# Design review: a helical minibinder against a nuclear pore complex subunit

The starting design was a 64-residue minibinder that laid two helices against its target, a protein from a Bacteroidales bacterium annotated as a nuclear pore complex subunit.

Target sequence: MEGYFTAASEDSPSIMFDAEKGFIEIVGKSLPENANACYNPLFNLVKEYIKSPQQKTTVNLRLLYLNSSSAKKILEIITLLECLPKQGYDVDLLWHYNANDEDMHEEGEEFKRMTDLQVTLISEE

Starting binder: PRRRRRRRFYILYLFRIILKIERYFASDPKHSSDTHFADKYFNFLDNFFDILLDIFDEEAKEEQ

On the binder's first helix, Arg5 and Arg8 faced an acidic patch around target Glu107, while Phe9, Leu12, Phe15 and Leu19 lay against the target's helices. Binder Arg16 and Lys20 paired with target Glu82 and Asp116. The second helix gathered Asp46, Phe49, Asp50 and Leu53 around target Lys72 and placed Asp57 against target Asn67, Ser68 and Ser69.

All structures and binding outcomes here were computed, not measured. Each round mutated the reference, meaning the best binder up to that point.

## Round 1: R8H

Binder Arg8 hydrogen-bonded to the backbone of target Leu66, touched Ser68 and formed a salt bridge with Glu107. With R8H introduced, tighter binding was predicted, and the variant became the reference. His8 hydrogen-bonded to target Ser68 and Glu107, suggesting that a compact ring fitted well between them. Binder Asp50 also gained a hydrogen bond to target Asn36.

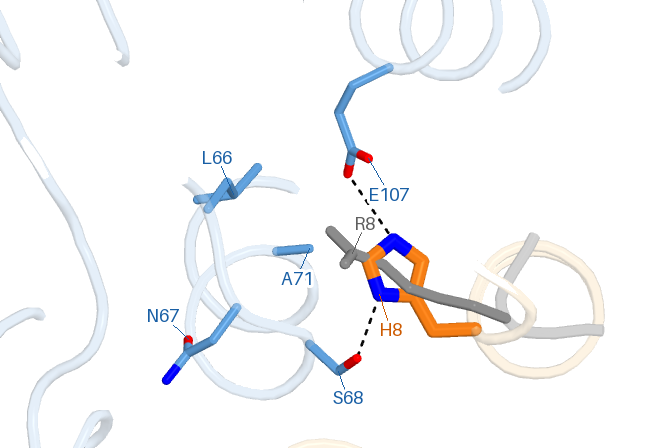
R8H beside target Leu66, Ser68 and Glu107, with the old side chain gray, the new one orange and target residues blue. Each close-up shows one of several predicted models, with close polar atoms joined by dashes; only those that persist from model to model count as bonds in the text.

## Round 2: F9K

Binder Phe9 rested against target Glu107 and Glu110. The verdict on F9K was reduced predicted binding, and it was set aside. Lys9 made a salt bridge with Glu110, but binder His8 lost its hydrogen bond to Glu107 and binder Leu12 lost touch with target Met114. In this background, those losses may have outweighed the new charge pair.

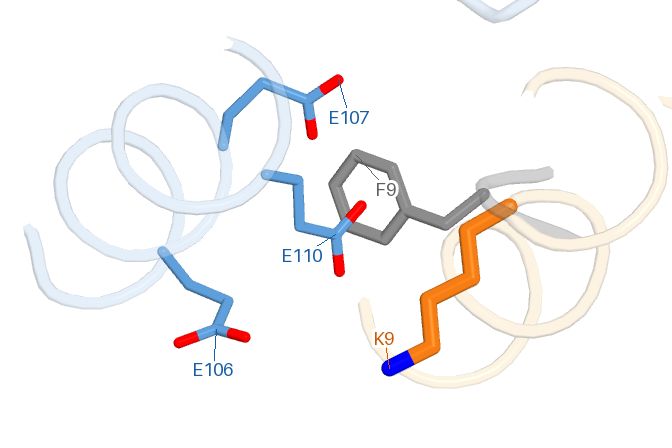
F9K with target Glu106, Glu107 and Glu110.

## Round 3: D50N+D57E

On the second helix, Asp50 bonded to target Asn36 and Lys72, while Asp57 hydrogen-bonded to target Asn67, Ser69 and the backbone of Ser68 and Ser69. The D50N+D57E variant was predicted to perform far worse than the reference, with no reliable binding arrangement. Either the lost charge beside Lys72 or the longer acid at position 57 could have been responsible.

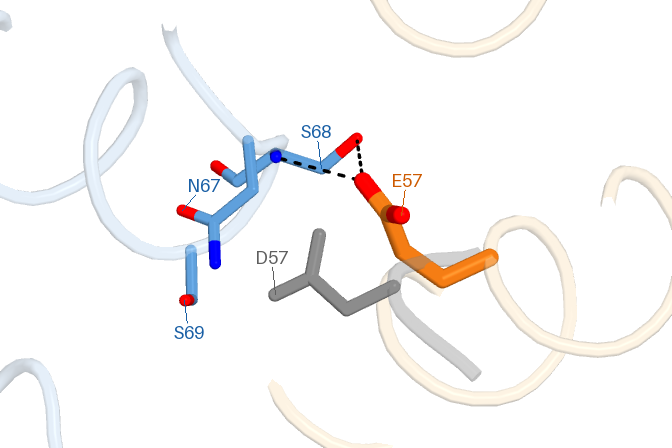
D57E with target Asn67, Ser68 and Ser69.

## Round 4: R6T

In the reference, Arg6 on the first helix reached target Glu107 and the backbone of Leu66. With R6T introduced, predicted binding held about steady, and the reference was kept. Thr6 made no lasting contact, while binder Phe9 and Leu53 picked up target Glu106 and Ser69, respectively. The arginine's contacts appeared dispensable.

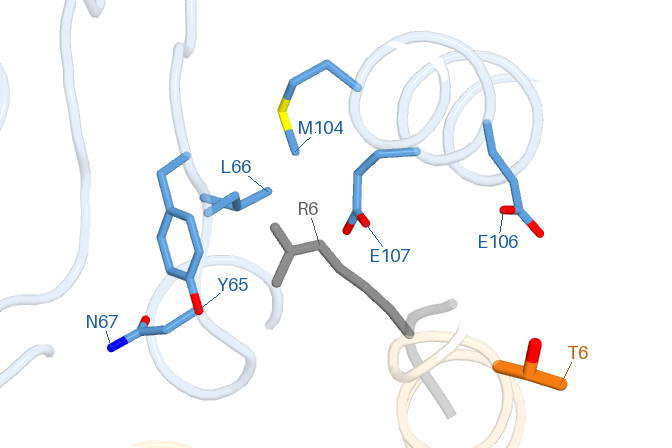
R6T with target Tyr65, Leu66 and Glu107.

## Round 5: F9Q+R23N

Binder Phe9 lay on target Glu107 and Glu110, and Arg23, farther along the same helix, grazed target Thr79. The computed verdict on F9Q+R23N was reduced binding. Gln9 kept only Glu110, and Asn23 remained marginal. Loss of the ring's broad surface was a plausible cause, although the mutations were not separated.

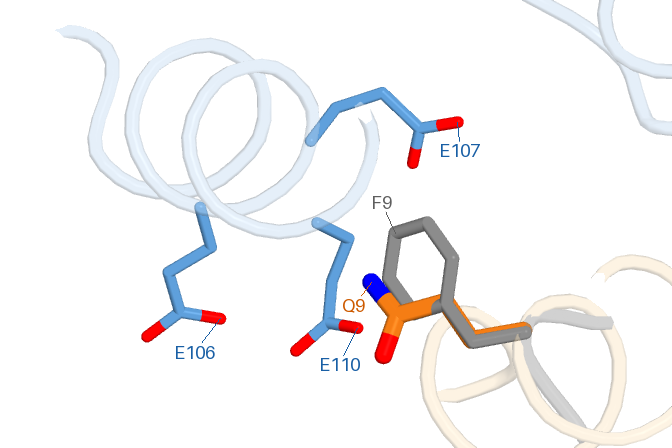
F9Q with target Glu106, Glu107 and Glu110.

## Round 6: R4Q+R6N+D46N+D50P

Binder Arg4 touched target Asp103, and binder Arg6 engaged Leu66 and Glu107. The binder's Asp46 and Asp50 both paired with target Lys72. The variant performed far worse than the reference in the prediction and could not be placed with confidence. Removing the acids around Lys72 and putting proline within a helix were both likely liabilities, though neither was isolated.

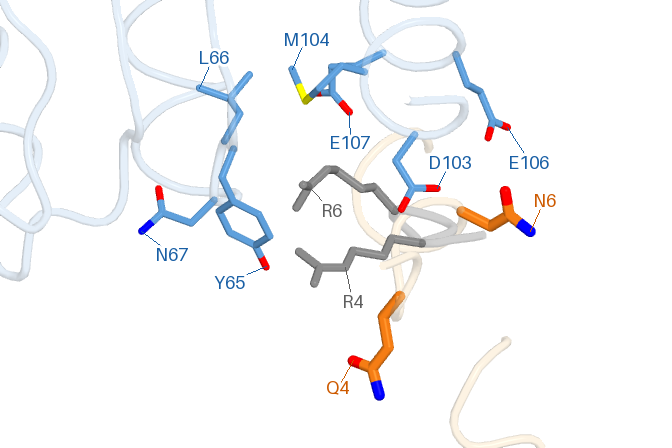
R6N and R4Q with target Leu66, Asp103 and Glu107.

## Round 7: P1F+R3V+R6E+L12Q

Binder Pro1 and Arg3 had no stable partners, Arg6 paired with target Glu107, and Leu12 nestled among target Ala71, Lys72, Leu75 and Met114. With these mutations introduced, much looser binding was predicted, and no dependable complex emerged. Glutamine may have suited the largely nonpolar site poorly, and Glu6 may have been repelled by the acidic patch.

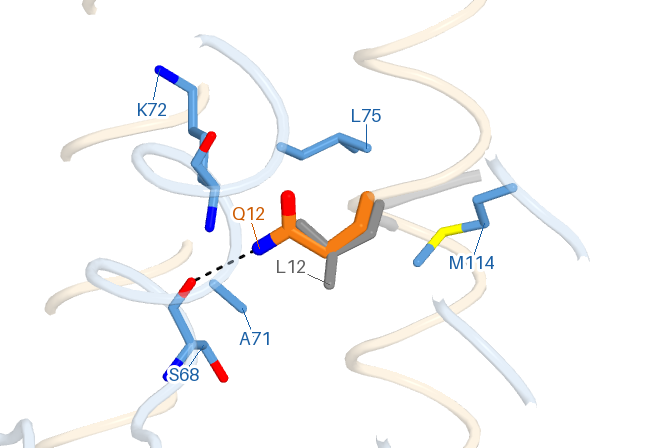
L12Q with target Ala71, Lys72, Leu75 and Met114.

## Round 8: R3Y

Arg3, near the binder's amino terminus, made no persistent contact with the target. The verdict on R3Y was essentially unchanged predicted binding, and it was not carried forward. Tyr3 found no partner either, consistent with a position outside the interface.

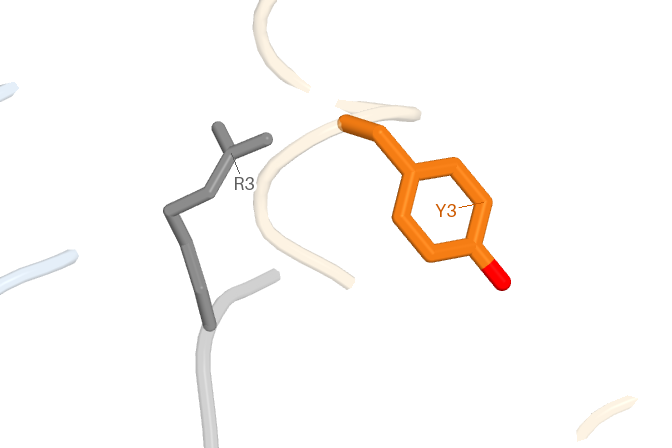
R3Y, with the old binder laid onto the new pose and no target residue close enough to draw.

## Round 9: D46W

Binder Asp46 formed a salt bridge with target Lys72 but also sat near the like-charged target Glu76. The D46W variant was modelled as performing far worse than the reference, and its position on the target was uncertain. Any relief from repulsion was apparently outweighed by the lost salt bridge, the bulk of tryptophan, or both.

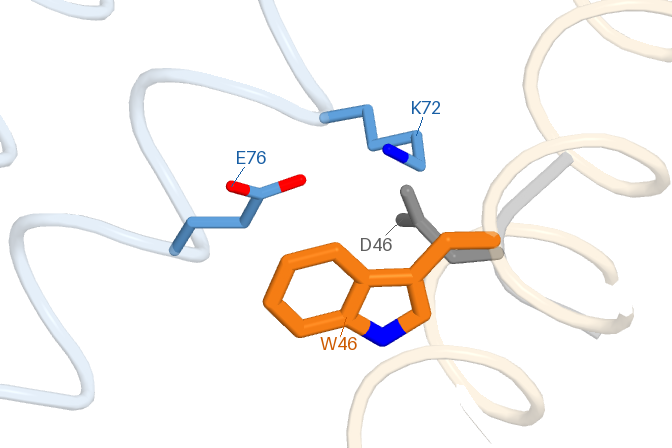
D46W with target Lys72 and Glu76.

## Round 10: R4H+H8S+L53Y+D57G

Binder Arg4 touched target Asp103, and His8 linked target Ser68 and Glu107. On the second helix, Leu53 lay against target Ser68 and Lys72, and Asp57 held target Asn67 through Ser69. Introducing the set gave much looser predicted binding and no trustworthy placement. Glycine could not supply the aspartate's side-chain hydrogen bonds, a likely contributor, though the other mutations may have shared the blame.

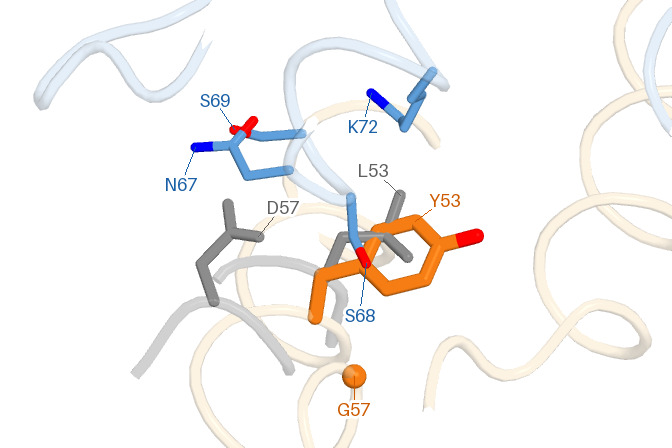
L53Y and D57G with target Asn67, Ser68, Ser69 and Lys72.

## Round 11: D57L

Binder Asp57 hydrogen-bonded to target Asn67, Ser68 and Ser69, where a loop turned into a helix. The verdict on D57L was sharply reduced predicted binding, without a well-defined complex. Aspartate is well suited to accepting bonds from exposed backbone amides at the start of a helix. Leucine is similar in shape but cannot do so, which probably explained the loss.

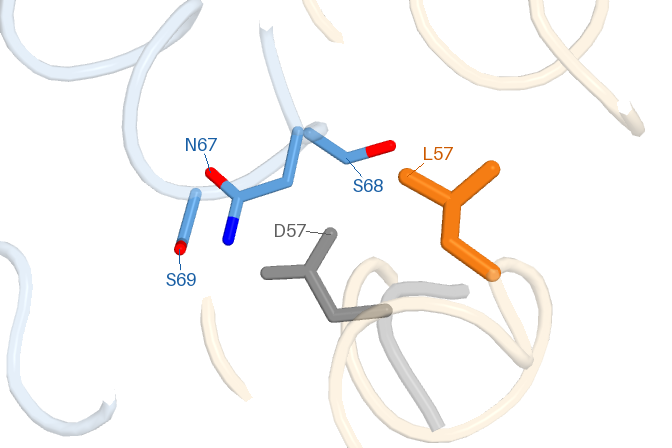
D57L, laid onto the earlier design's pose, with target Asn67, Ser68 and Ser69.

## Round 12: R16Y+L53P

Binder Arg16 paired with target Glu82 and Asp116 and contacted Met114 and Thr115, while binder Leu53 covered target Ser68 and Lys72. The R16Y+L53P variant was expected to perform far worse than the reference and settled into no clear arrangement. The lost positive charge or a proline-distorted second helix could each have accounted for this.

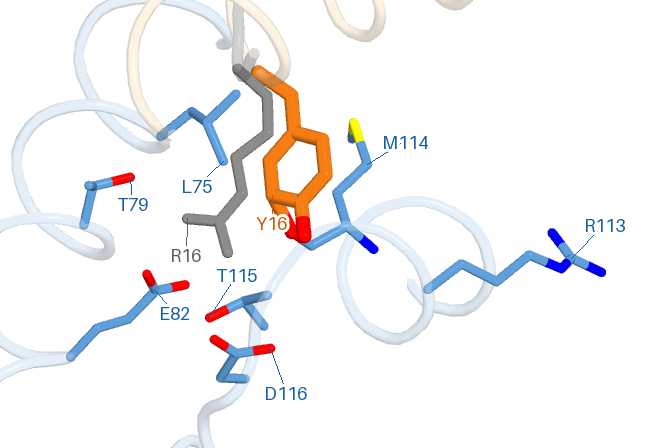
R16Y with target Glu82, Met114, Thr115 and Asp116.

## Round 13: R23K+F49K

Binder Arg23 only brushed target Thr79, whereas Phe49 on the second helix leaned on target Lys72. With R23K+F49K introduced, computed binding was much looser and the docking unreliable. F49K was the likelier cause, since it replaced an aromatic neighbor of Lys72 with a like charge, but it was not tested alone.

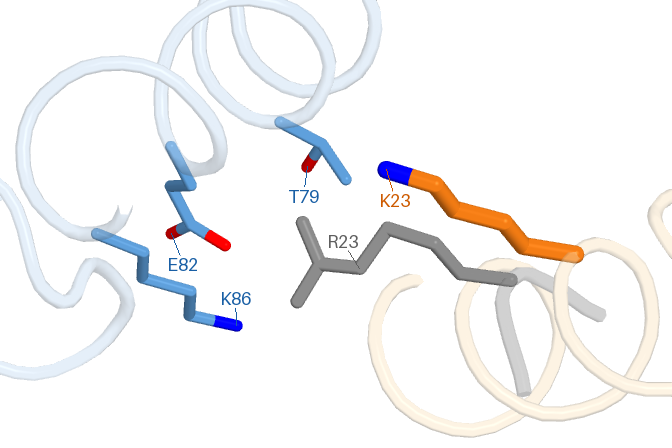
R23K with target Thr79, Glu82 and Lys86.

## Round 14: R16K

Binder Arg16, on the first helix, bridged target Glu82 and Asp116 and hydrogen-bonded to the Met114 backbone. The verdict on R16K was improved predicted binding, and it joined R8H in the reference. Lys16 kept the Glu82 and Met114 bonds, touched target Leu75 and hydrogen-bonded to Thr79. Elsewhere, binder Arg2 gained a salt bridge to target Glu106, and binder Lys20 lost its own to Asp116. The slimmer cation seemed to fit better along the target helix, even without Asp116.

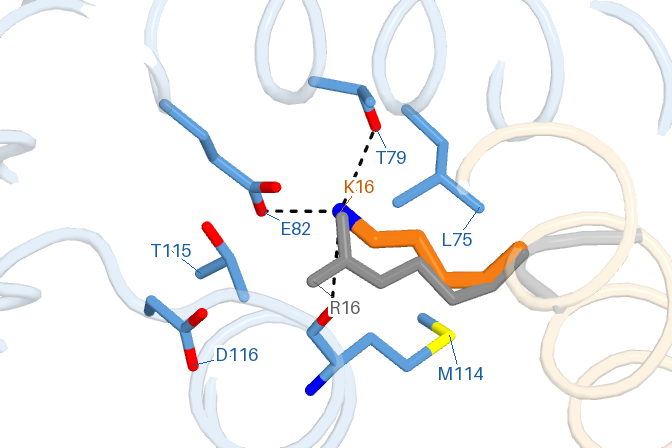
R16K with target Leu75, Thr79, Glu82, Met114 and Asp116.

## Round 15: Y13F+L19R+L53F+D54I

On the first helix, Tyr13 hydrogen-bonded to target Glu110 and touched Met114, and Leu19 lay on target Glu76 and Thr79. On the second, Leu53 met target Ser68 and Lys72, and Asp54 skimmed target Ser69. The variant was predicted to perform far worse than the reference, with no credible binding mode. Replacing the interface leucines with larger residues may have spoiled the fit, but no single cause could be assigned.

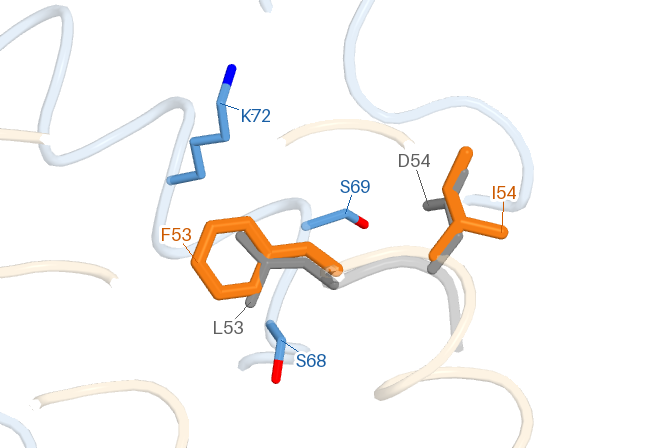
L53F and D54I with target Ser68, Ser69 and Lys72.

## Round 16: R5K+H8Y+F49L+F56K

Binder Arg5 paired with target Asp103 and Glu106, and His8 bonded to target Ser68 and Glu107. Binder Phe49 rested on target Lys72, and Phe56 grazed target Ser68. Introducing these mutations gave much looser predicted binding. Lys5 kept the salt bridges, but Tyr8 hydrogen-bonded only to Glu107, and Leu49 and Lys56 made no lasting contact. Binder Arg23 also let go of target Thr79 and Glu82. The missing Ser68 bond and the loss of the ring beside Lys72 were plausible, unseparated causes.

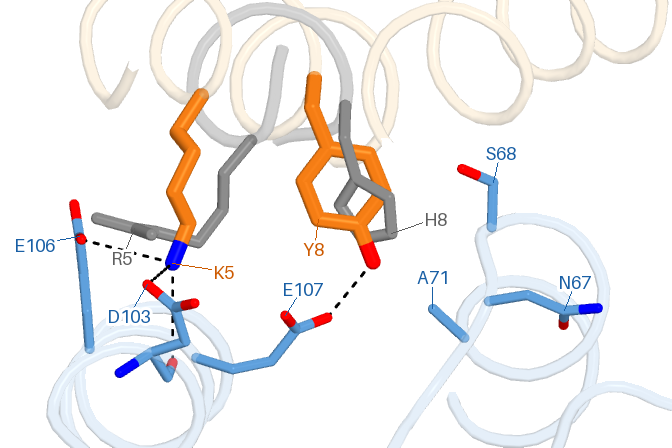
H8Y and R5K with target Ser68, Asp103, Glu106 and Glu107.

## Round 17: Y13R+I55A

Binder Tyr13 hydrogen-bonded to target Glu110 and lay against Met114, while Ile55 on the second helix had no regular partner. The Y13R+I55A variant was predicted to perform better than the reference and replaced it. Arg13 kept the Met114 contact and formed a salt bridge with Glu110, despite nearby target Arg113. Ala55 stayed off the interface, and binder Arg23 lost its bonds to target Thr79 and Glu82. The new charge pair was the likelier benefit, though an indirect effect of Ala55 remained possible.

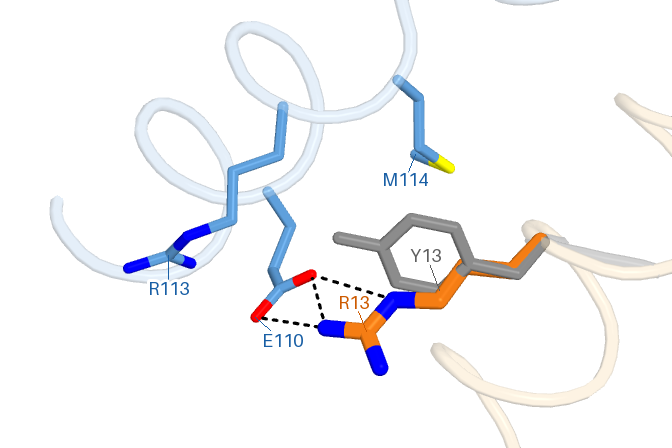
Y13R with target Glu110, Arg113 and Met114.

## Round 18: R5K+F9K+S32G+F56L

Binder Arg5 paired with target Asp103, Glu106 and Glu107, and Phe9 lay across target Glu106, Glu107 and Glu110. Ser32 sat in a binder loop without a stable contact, and Phe56 just reached target Ser68. With this set introduced, tighter binding was predicted, and the mutations were kept.

Lys5 retained only Asp103, Lys9 paired with Glu106 and touched Glu110, and Leu56 settled against Ser68. Unlike in round 2, binder His8 kept its Glu107 bond and Leu12 stayed on target Met114. F9K had lowered predicted binding alone, so either the changed surroundings, perhaps Arg13 pairing with Glu110, suited it better, or the other mutations offset its cost.

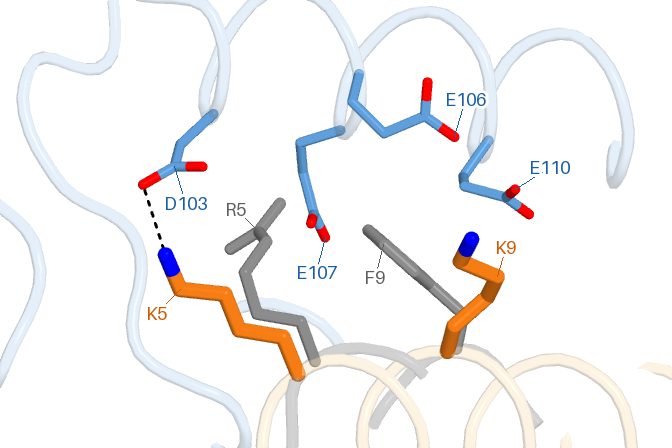
R5K and F9K with target Asp103, Glu106, Glu107 and Glu110.

## The final design

The best design came from round 18 and carried R5K+R8H+F9K+Y13R+R16K+S32G+I55A+F56L. It was predicted to bind far better than the start, with a confidently modelled interface.

Final binder: PRRRKRRHKYILRLFKIILKIERYFASDPKHGSDTHFADKYFNFLDNFFDILLDALDEEAKEEQ

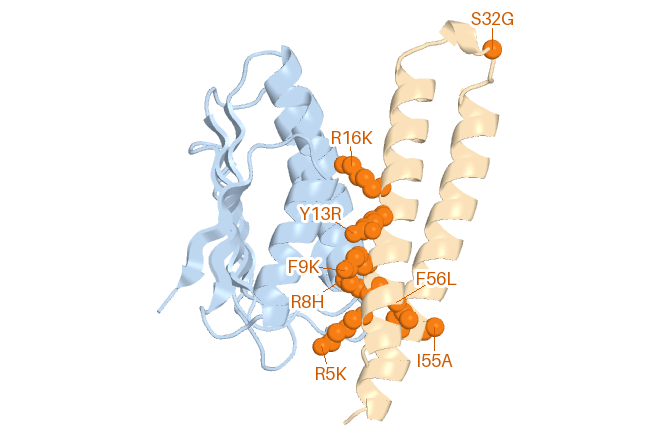
The final complex, with the target pale blue, the binder pale orange and side chains that differ from the start as orange spheres.

## What the target wants from a binder

On the binder's second helix, the predictions most clearly favored Asp57 against target Asn67 through Ser69, and Asp46 beside target Lys72. Binder Phe49, Asp50 and Leu53 completed an acidic and nonpolar surround for that lysine, although their evidence came only from combined mutations.

On the first helix, the predictions favored histidine at position 8, bonding to target Ser68 and Glu107, and lysine at 16, reaching target Thr79 and Glu82. The best design also kept Leu12, Phe15 and Leu19 as a nonpolar face and offered cations at 5, 9 and 13 to target Asp103, Glu106 and Glu110. Lysine at 9 was favored only in combination, while positions 3 and 6 each tolerated a substitution.

The predictions argued against hydrophobic replacements for binder Asp46 or Asp57. Less directly, they disfavored proline in the second helix, a positive charge beside target Lys72, and polar or bulkier substitutes for the interface leucines.